Biochemist: The target is a DUF4019 domain-containing protein from Comamonadaceae: MRLFKYFIALMLLISITACNDEDNLNNMKRHVNAFHENYNSGNYEANYKWLTKYSGMTVSLDQYERDFQYIKSKLGDFKESNIQNINFDQTTKDGRKLVRISFDSKFSNGIGKEFFYFGERNEFYRYELFSDNLLR

The starting antibody Fv, numbered sequentially along each chain, is: VH: EVQLQESGPSLVKPSQTLSLTCSVTGDSIKFDYWSWIRKFPGNKLEYMGYIAFLNFELYHPSLKSRISITRDTSKNQYYLQLNSVTTEDTATYYCARYWLYYWGQGTSVTVSS VL: DIVLTQSPATLSVTPGDSVSLSCRASQSINRDLHWYQQKSHESPRLLIKYASTLQSGIPSRFSGSGSGTDFTLSINSVETEDFGMYFCQQSQGTPLTFGGGTKLEIK

This is the structural model for those sequences.
């Protein structure tokens, strides 16, 4: 009886911990999906406004939109992606921890490697994109 | 054809700032990723950092306190500044584009009294 | 930082030999491993991208293999113009890092 209660409590504790980690990753994936929806609809302003204040973005909204219009002109619409790696060893210059999720991604006119950086509380920090389609 | 060419001083005194220019022809630097790499005596390569569209910057952690990479899209040039140099910064410096597909010829820099 | 360890440091061969150069990563980098050749007094040039994709203009005697942590560059029937330094480089993690290099030299 008492040993069974301890086993059940341990199993519950393990389950709670696993759910919390899974919830954080799911939140980050949800933000990535929303980023891609905004990209496809041309709502680059929404993605710009999601950037955390500590990201250090110095580009104006107007320039951000022109840069993404250029990306869209070369790659077209986002179609699908697959997670290739989740890296937890990233930090900002001032030591804040970051999670980086890397993707192999397909767009209507080509492929790219995408990187999304999030703070520990799912703050959107950075997006990077590498694609041969951006070479001209 | 895309071409990259490094220019700048070949000799810099310790504690000074090393300033290099990469001149790019054949395509615009307005987009993509534009890198600086250096090769030390003994053939060790170090990726120093990049400047990219959206003005994203990435720097090697060991250089973060003294490196700056900037660009002037109207001149189609990008630049390296490395502050407070020591003899350990003696190397051949390369500029390079996107996943290191296109490399400049390299410029040799000696840090010496 | 992701450390790339290349072995051997030096490889002495006779033209016509076939050789393999090793690059080992300190953690999985999937296929995000690239190979460069640097001959004396030249800039590096890309040989292989993404572990196994041969860059345009590179002779077919060069090939690459591997994924995860263990990668190999193979040269089938080494020619005299192949002597020089070979570097691996990873693009999975930041900072981007290079291996220490393998010198391919004539025996």
């Amino acid at each position: 009886m008492r040993l069974f209660k301890y086993f059940i409590a341990l199993m519950l504790l393990i389950s709670i911990t696993a759910c919390n980690d899974e919830d954080n990753l799911n939140n980050m994936k949800r933000h990535v999906n929303a980023f891609h929806e905004n990209y496809n609809s041309g709502n680059y302003e929404a993605n710009y406004k999601w950037l955390t204040k500590y990201s250090g973005m110095t580009v104006s909204l107007d320039q951000y939109e022109r840069d993404f219009q250029y990306i869209k002109s070369k790659l077209g619409d986002f179609k699908e992606s697959n997670i290739q790696n989740i890296n937890f060893d990233q930090t900002t210059k001032d030591g804040r921890k970051l999670v980086r999720i890397s993707f192999d991604s397909k767009f209507s006119n080509g492929i790219g490697k995408e990187f999304f950086y999030f703070g520990e509380r799912n703050e959107f920090y950075r997006y990077e994109l590498f694609s041969d389609n951006l070479l001209r | 054809e895309v071409q990259l060419q490094e220019s700048g001083p070949s000799l810099v005194k310790p504690s000074q700032t090393l300033s290099l220019t990469c001149s790019v022809t054949g395509d615009s630097i307005k987009f993509d990723y534009w890198s600086w790499i250096r090769k030390f005596p003994g053939n060790k390569l170090e990726y120093m950092g990049y400047i990219a569209f959206l003005n994203f910057e990435l720097y090697h952690p060991s250089l973060k306190s003294r490196i700056s990479i900037t660009r002037d899209t109207s001149k189609n040039q990008y630049y390296l500044q490395l502050n407070s140099v020591t003899t350990e910064d003696t190397a051949t410096y390369y500029c390079a584009r996107y996943w290191l597909y296109y490399w400049g010829q390299g410029t040799s820099v000696t840090v010496s009294s | 930082d992701i450390v790339l360890t290349q072995s051997p440091a030096t490889l002495s061969v006779t033209p016509g030999d076939s050789v393999s150069l090793s690059c080992r990563a300190s953690q999985s980098i999937n296929r995000d491993l690239h190979w460069y050749q640097q001959k004396s007094h030249e800039s590096p040039r890309l040989l292989i991208k993404y572990a196994s994709t041969l860059q345009s203009g590179i002779p077919s005697r060069f090939s690459g293999s591997g994924s995860g942590t263990d990668f190999t560059l193979s040269i089938n029937s080494v020619e005299t113009e192949d002597f020089g330094m070979y570097f691996c480089q990873q693009s999975q993690g930041t900072p981007l890092t290079f291996g220490g290099g393998t010198k391919l030299e004539i025996k």

Structural biologist: All structures and binding effects here are computed rather than measured.

Biochemist: The first trial is heavy-chain L54→I/light-chain D32→G. L54, in CDR-H2, packs against target Y64, D67 and F68, while D32, in CDR-L1, forms a salt bridge with target K113. What's the likely effect?

Structural biologist: Likely a large loss in binding, with no reliable placement of the antibody. Glycine cannot form the salt bridge, and isoleucine's branching near the backbone may fit the target helix poorly. Either could be responsible.

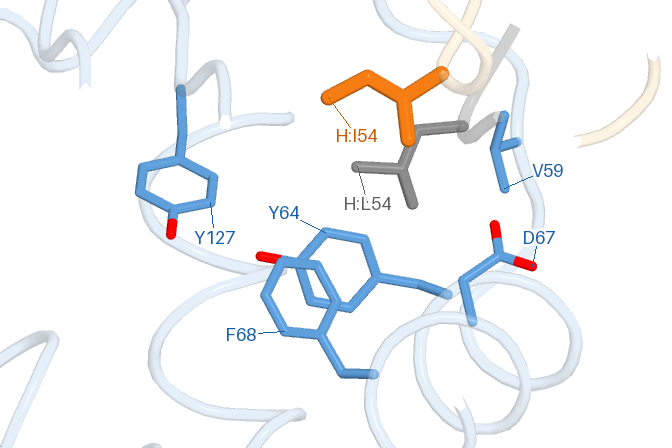
Heavy-chain L54→I near target Y64, D67 and F68, with the old side chain gray, the new one orange and target residues blue. Dashes in these pictures mark polar contacts in a single prediction; some don't hold up in repeat predictions, and the text doesn't count them.

Biochemist: Light-chain Q27, in CDR-L1, has no lasting target contact. Is Q27→E likely to strengthen binding?

Structural biologist: No, it's probably neutral. The glutamate finds no steady partner either, which may explain why the charge matters little. We keep the starting design as the parent sequence.

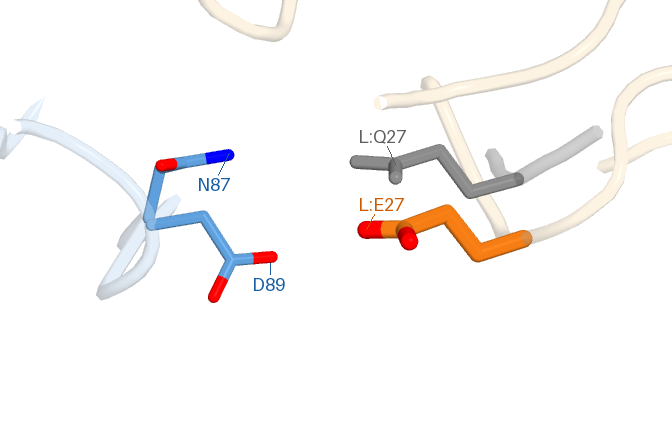
Light-chain Q27→E, shown with target N87 and D89.

Biochemist: Next is heavy-chain W99→I/light-chain N30→L/Q92→N. W99, in CDR-H3, rests against target F130. N30 grazes target Q84, and Q92 grazes Q84, K113 and F115. Is this variant worse than the parent sequence?

Structural biologist: No, they're predicted to be comparable, so the parent stays. I99 loses contact, but L30 packs against target Q84 and N92's backbone hydrogen-bonds to target R100. These changes may offset each other.

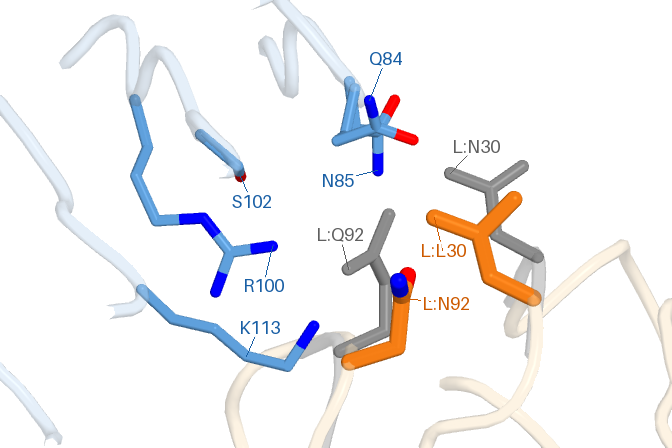
Light-chain Q92→N/N30→L near target Q84, R100 and K113.

Biochemist: Heavy-chain Y50, in CDR-H2, hydrogen-bonds to target E128, and light-chain G93, in CDR-L3, just brushes target R100. Is Y50→H/G93→S a gain or a loss?

Structural biologist: Seemingly neither; the prediction is a wash, and neither mutation is kept. Histidine preserves the bond to E128, plausibly standing in for tyrosine. S93 adds a hydrogen bond to target N87 without evident benefit.

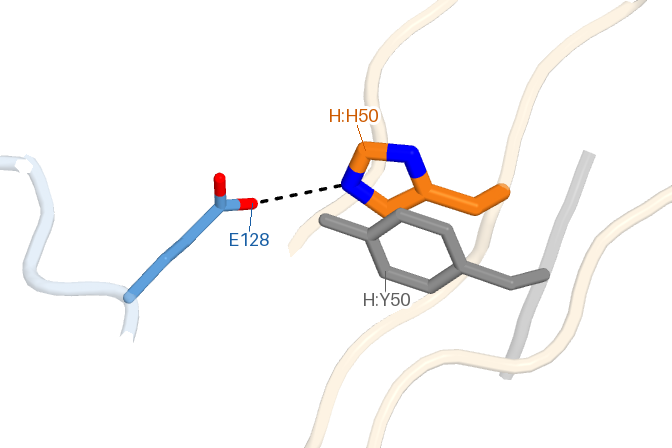
Heavy-chain Y50→H beside target E128.

Biochemist: Light-chain T94, in CDR-L3, makes only glancing contact with target Q90, R100 and Y117. What should we expect from T94→P?

Structural biologist: Likely a gain in binding. Proline packs against target F115, and its backbone hydrogen-bonds to target R100. Its rigid ring may hold the loop in a suitable shape while offering a nonpolar face to the phenylalanine. This becomes the parent sequence.

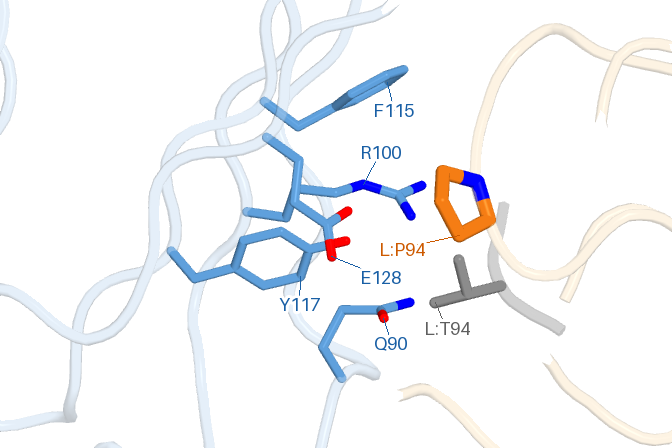
Light-chain T94→P near target R100, F115 and Y117.

Biochemist: Now heavy-chain Y33→K/L54→F/F56→E. Y33, in CDR-H1, lies along target E128, L129 and F130, hydrogen-bonding to L129's backbone. L54 contacts target M57, V59, Y64 and D67, and F56 contacts M57 and R126. Is binding likely to strengthen?

Structural biologist: No, it probably weakens, so we discard the set. K33 retains the backbone bond and F130 contact, F54 reaches target F68, and E56 forms a salt bridge with R126. Losing Y33's broad packing on the strand may outweigh those additions, but no mutation is isolated.

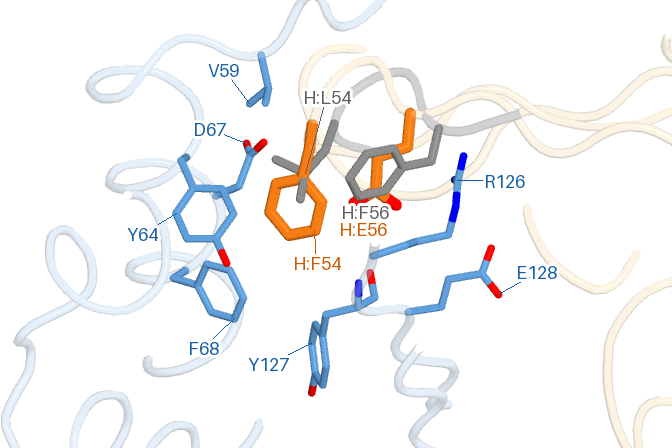
Heavy-chain L54→F/F56→E near target Y64, F68 and R126.

Biochemist: Consider heavy-chain K30→R/F31→Y/L54→F. In CDR-H1, K30 forms a salt bridge with target D67, and F31 packs against target D67, Y70 and I71. L54 sits as before. Is this variant worse than the parent?

Structural biologist: No, it's predicted to be better, and all three carry forward. R30 keeps the salt bridge and adds target Q63, while Y31 stays against D67 and Y70. F54 keeps leucine's contacts and adds target F68, so it may fill this aromatic patch better. It also appeared in the previous, weaker variant, though, and cannot take sole credit.

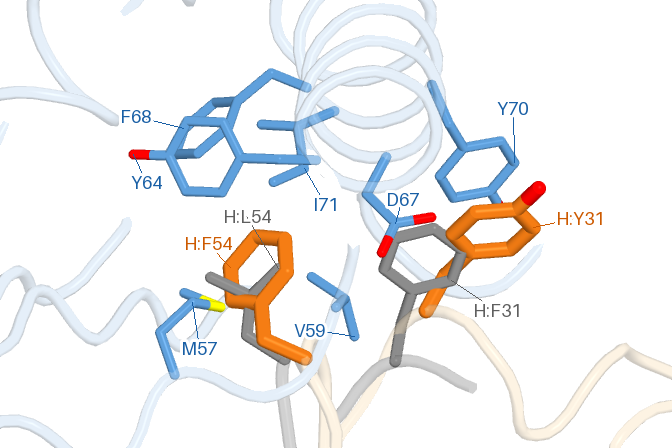
Heavy-chain L54→F/F31→Y near target Y64, D67, F68 and Y70.

Biochemist: Heavy-chain Y98, in CDR-H3, packs against target F130. Would you call Y98→R a gain or a loss?

Structural biologist: A predicted loss, so tyrosine stays. Arginine forms a salt bridge with target D132, hydrogen-bonds to S131's backbone and touches L135. But neighboring heavy-chain R97 loses its own bonds to D132 and S131. The new arginine seems merely to take over that role while giving up the F130 packing.

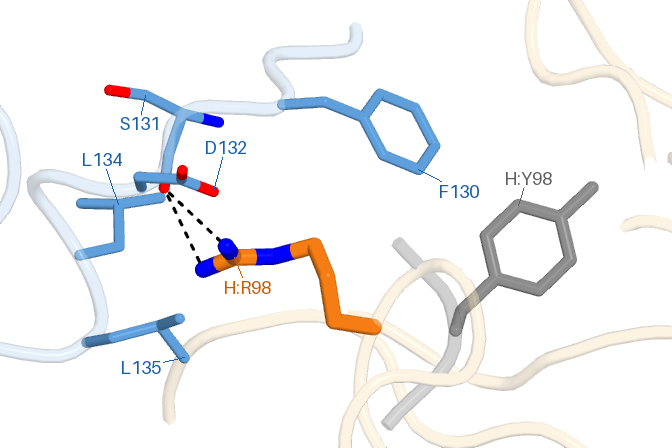
Heavy-chain Y98→R near target F130, S131, D132 and L135.

Biochemist: Heavy-chain W99 now rests against target K113 and F130, and light-chain Q92 skims target N85, K113 and F115. What's the likely effect of W99→A/Q92→N?

Structural biologist: Likely a loss in binding, so neither is kept. N92 remains peripheral, and alanine makes no steady contact. Removing the large ring could be the cost, although isoleucine was tolerated there in an earlier combination.

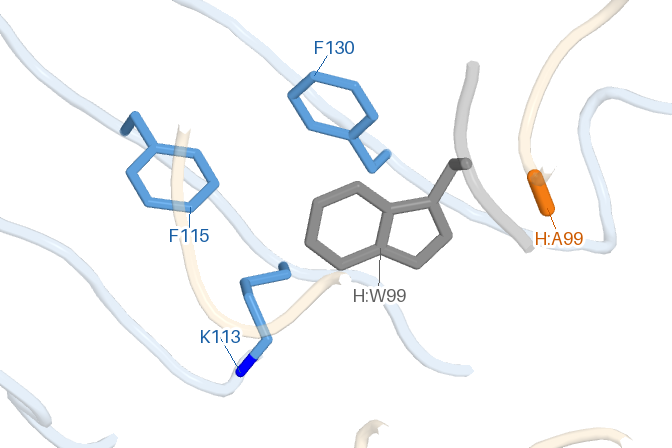
Heavy-chain W99→A near target K113, F115 and F130.

Biochemist: With light-chain Q92 as before and G93 lightly touching target R100 and F115, is Q92→N/G93→E likely to help binding?

Structural biologist: No, it probably weakens it, and the parent stands. N92 still makes little contact, while E93 gains a salt bridge with target R100 and hydrogen bonds to N85 and S102. Light-chain P94 loses its packing on target F130, hinting at a disturbed loop, but the contacts don't clearly explain the result.

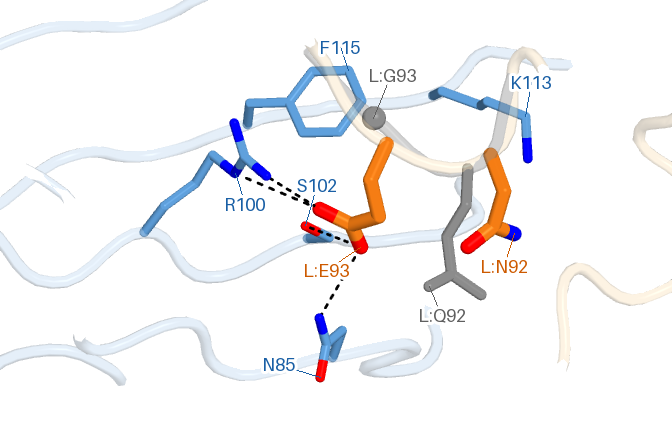
Light-chain G93→E/Q92→N near target N85, R100 and S102.

Biochemist: Heavy-chain Y31 lies against target D67 and Y70. Light-chain P94 packs on target F115 and F130, with its backbone bond to R100. Is the Y31→S/P94→Y variant worse than the parent?

Structural biologist: Yes, it's predicted to be far worse and is dropped. The antibody shifts on the target. S31 retains only Y70, and Y94 loses proline's packing and hydrogen bond. That fits a useful role for proline, though shrinking residue 31 may also hurt.

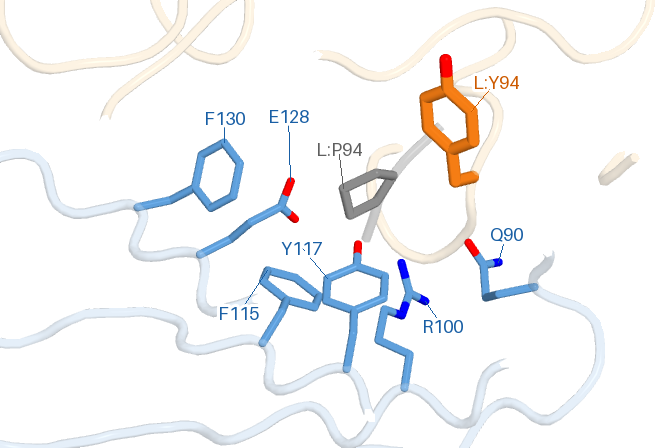
Light-chain P94→Y near target R100, F115 and F130.

Biochemist: Take heavy-chain Y50→W/Y98→M/light-chain D32→N. The old residues provide, respectively, a hydrogen bond to target E128, packing on F130 and the salt bridge to K113. Gain or loss?

Structural biologist: A large predicted loss, so none is retained. W50 packs against F130 but loses the E128 bond, M98 scarcely reaches the target, and N32 hydrogen-bonds to K113 without the charge pairing. Weakening both acid-base and polar contacts may contribute, but the effects can't be separated.

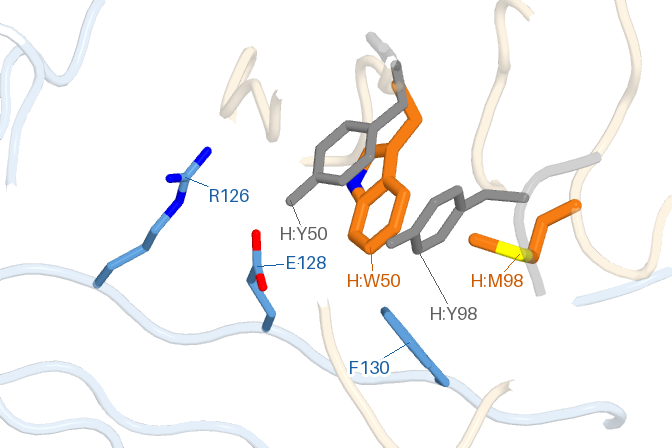
Heavy-chain Y50→W/Y98→M near target R126, E128 and F130.

Biochemist: Heavy-chain F54 contacts target M57, V59, Y64, D67 and F68, and light-chain D32 still pairs with target K113. What's the likely effect of F54→I/D32→L?

Structural biologist: Likely a large loss in binding, leaving the parent unchanged. The antibody repositions, with I54 keeping most of the patch but L32 losing K113. Every replacement of D32 so far accompanies a large predicted loss, suggesting its charge matters, though it never changes alone.

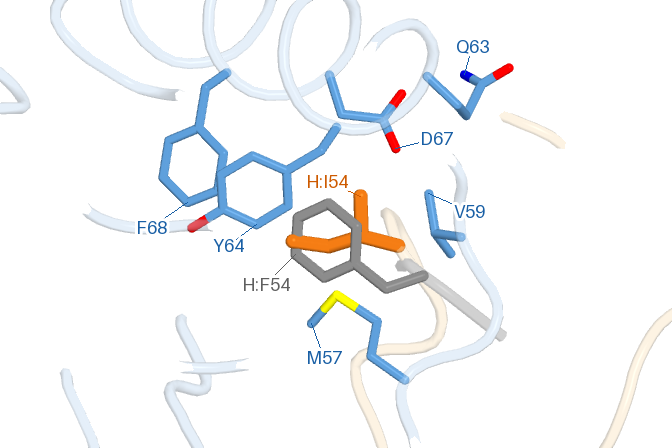
Heavy-chain F54→I near target M57, Y64, D67 and F68.

Biochemist: Heavy-chain F56 packs against target M57 and R126, while light-chain R31, in CDR-L1, has no steady contact. Is F56→N/R31→T likely to strengthen binding?

Structural biologist: Yes, likely, and both enter the parent sequence. N56 stays against R126 and hydrogen-bonds to the backbone of target Y127. A small amide may suit that strand better than a ring. T31 makes no steady contact, but an indirect contribution remains possible.

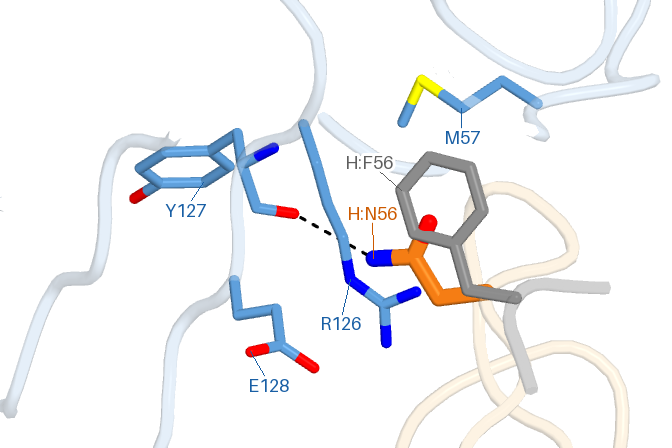
Heavy-chain F56→N near target M57, R126 and Y127.

Biochemist: Heavy-chain Y31 still packs against target D67 and Y70, and heavy-chain Y50 now hydrogen-bonds to target R126 and E128. Is the Y31→L/Y50→F variant worse than the parent?

Structural biologist: Yes, far worse in the prediction, so both tyrosines stay. L31 keeps the same packing partners, whereas F50 lacks the hydroxyl and loses its hydrogen bonds. That points toward position 50, consistent with the earlier tolerance of histidine, without clearing L31.

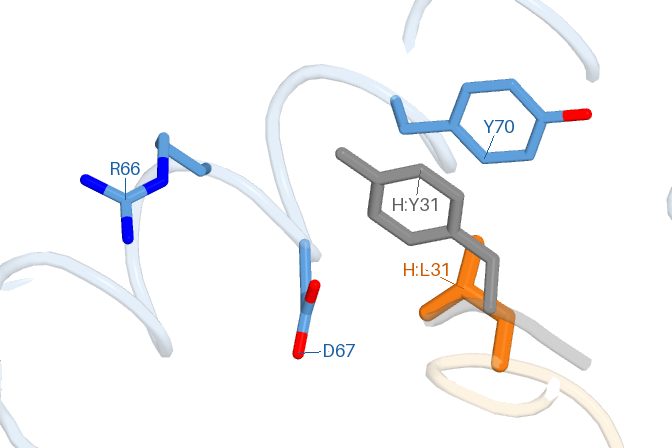
Heavy-chain Y31→L near target R66, D67 and Y70.

Biochemist: Heavy-chain Y98 rests on target F130, and light-chain Y50, in CDR-L2, packs against and hydrogen-bonds to target D132. Is heavy-chain Y98→H/light-chain Y50→L a gain or a loss?

Structural biologist: A predicted gain, and both are kept. H98 retains F130, adds target L134 and L135, and hydrogen-bonds to D132, while L50 has no steady contact. Histidine may combine ring packing with polar bonding as arginine and methionine did not, though leucine could also help by making room.

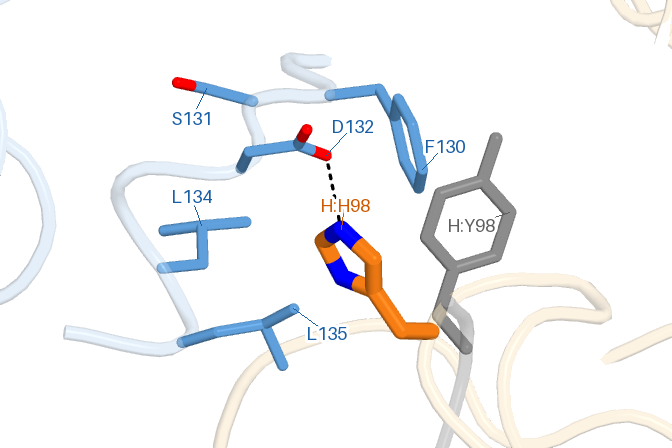
Heavy-chain Y98→H near target F130, D132, L134 and L135.

Biochemist: Which design is best overall?

Structural biologist: That one, combining heavy-chain K30→R/F31→Y/L54→F/F56→N/Y98→H with light-chain R31→T/Y50→L/T94→P. It is predicted to bind far better than the start, with a confidently modelled interface: VH: EVQLQESGPSLVKPSQTLSLTCSVTGDSIRYDYWSWIRKFPGNKLEYMGYIAFFNNELYHPSLKSRISITRDTSKNQYYLQLNSVTTEDTATYYCARHWLYYWGQGTSVTVSS VL: DIVLTQSPATLSVTPGDSVSLSCRASQSINTDLHWYQQKSHESPRLLIKLASTLQSGIPSRFSGSGSGTDFTLSINSVETEDFGMYFCQQSQGPPLTFGGGTKLEIK

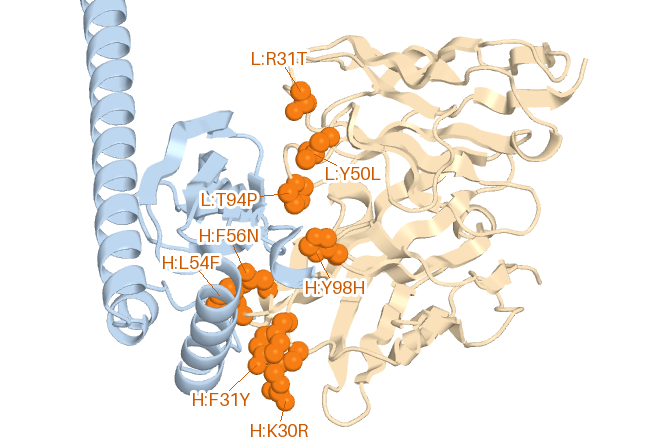
The final complex, with the target pale blue, the binder pale orange and side chains that differ from the start as orange spheres.

Biochemist: So what does this target want from a binder?

Structural biologist: The predictions favor aromatic rings at heavy-chain 31, 53 and 54 against the target helix spanning Y64 to I71. Along the target's R126 to F130 strand, they favor heavy-chain Y33 for packing and backbone bonding, a hydrogen-bond donor at 50 for E128, and asparagine at 56. Around target F130, D132, L134 and L135, they favor a compact polar ring at heavy-chain 98, supported by W99 and Y101.

On the light chain, they favor proline at 94 against target R100 and F115, aspartate at 32 opposite K113, and lysine at 49 opposite D132.

They disfavor arginine at heavy-chain 98. Less certainly, since the mutations came in combinations, they argue against neutralizing light-chain D32, replacing light-chain P94 with tyrosine, or putting isoleucine at heavy-chain 54, alanine at 99, or phenylalanine or tryptophan at 50. A new salt bridge is no guarantee of a predicted gain, especially when it comes at the expense of existing packing.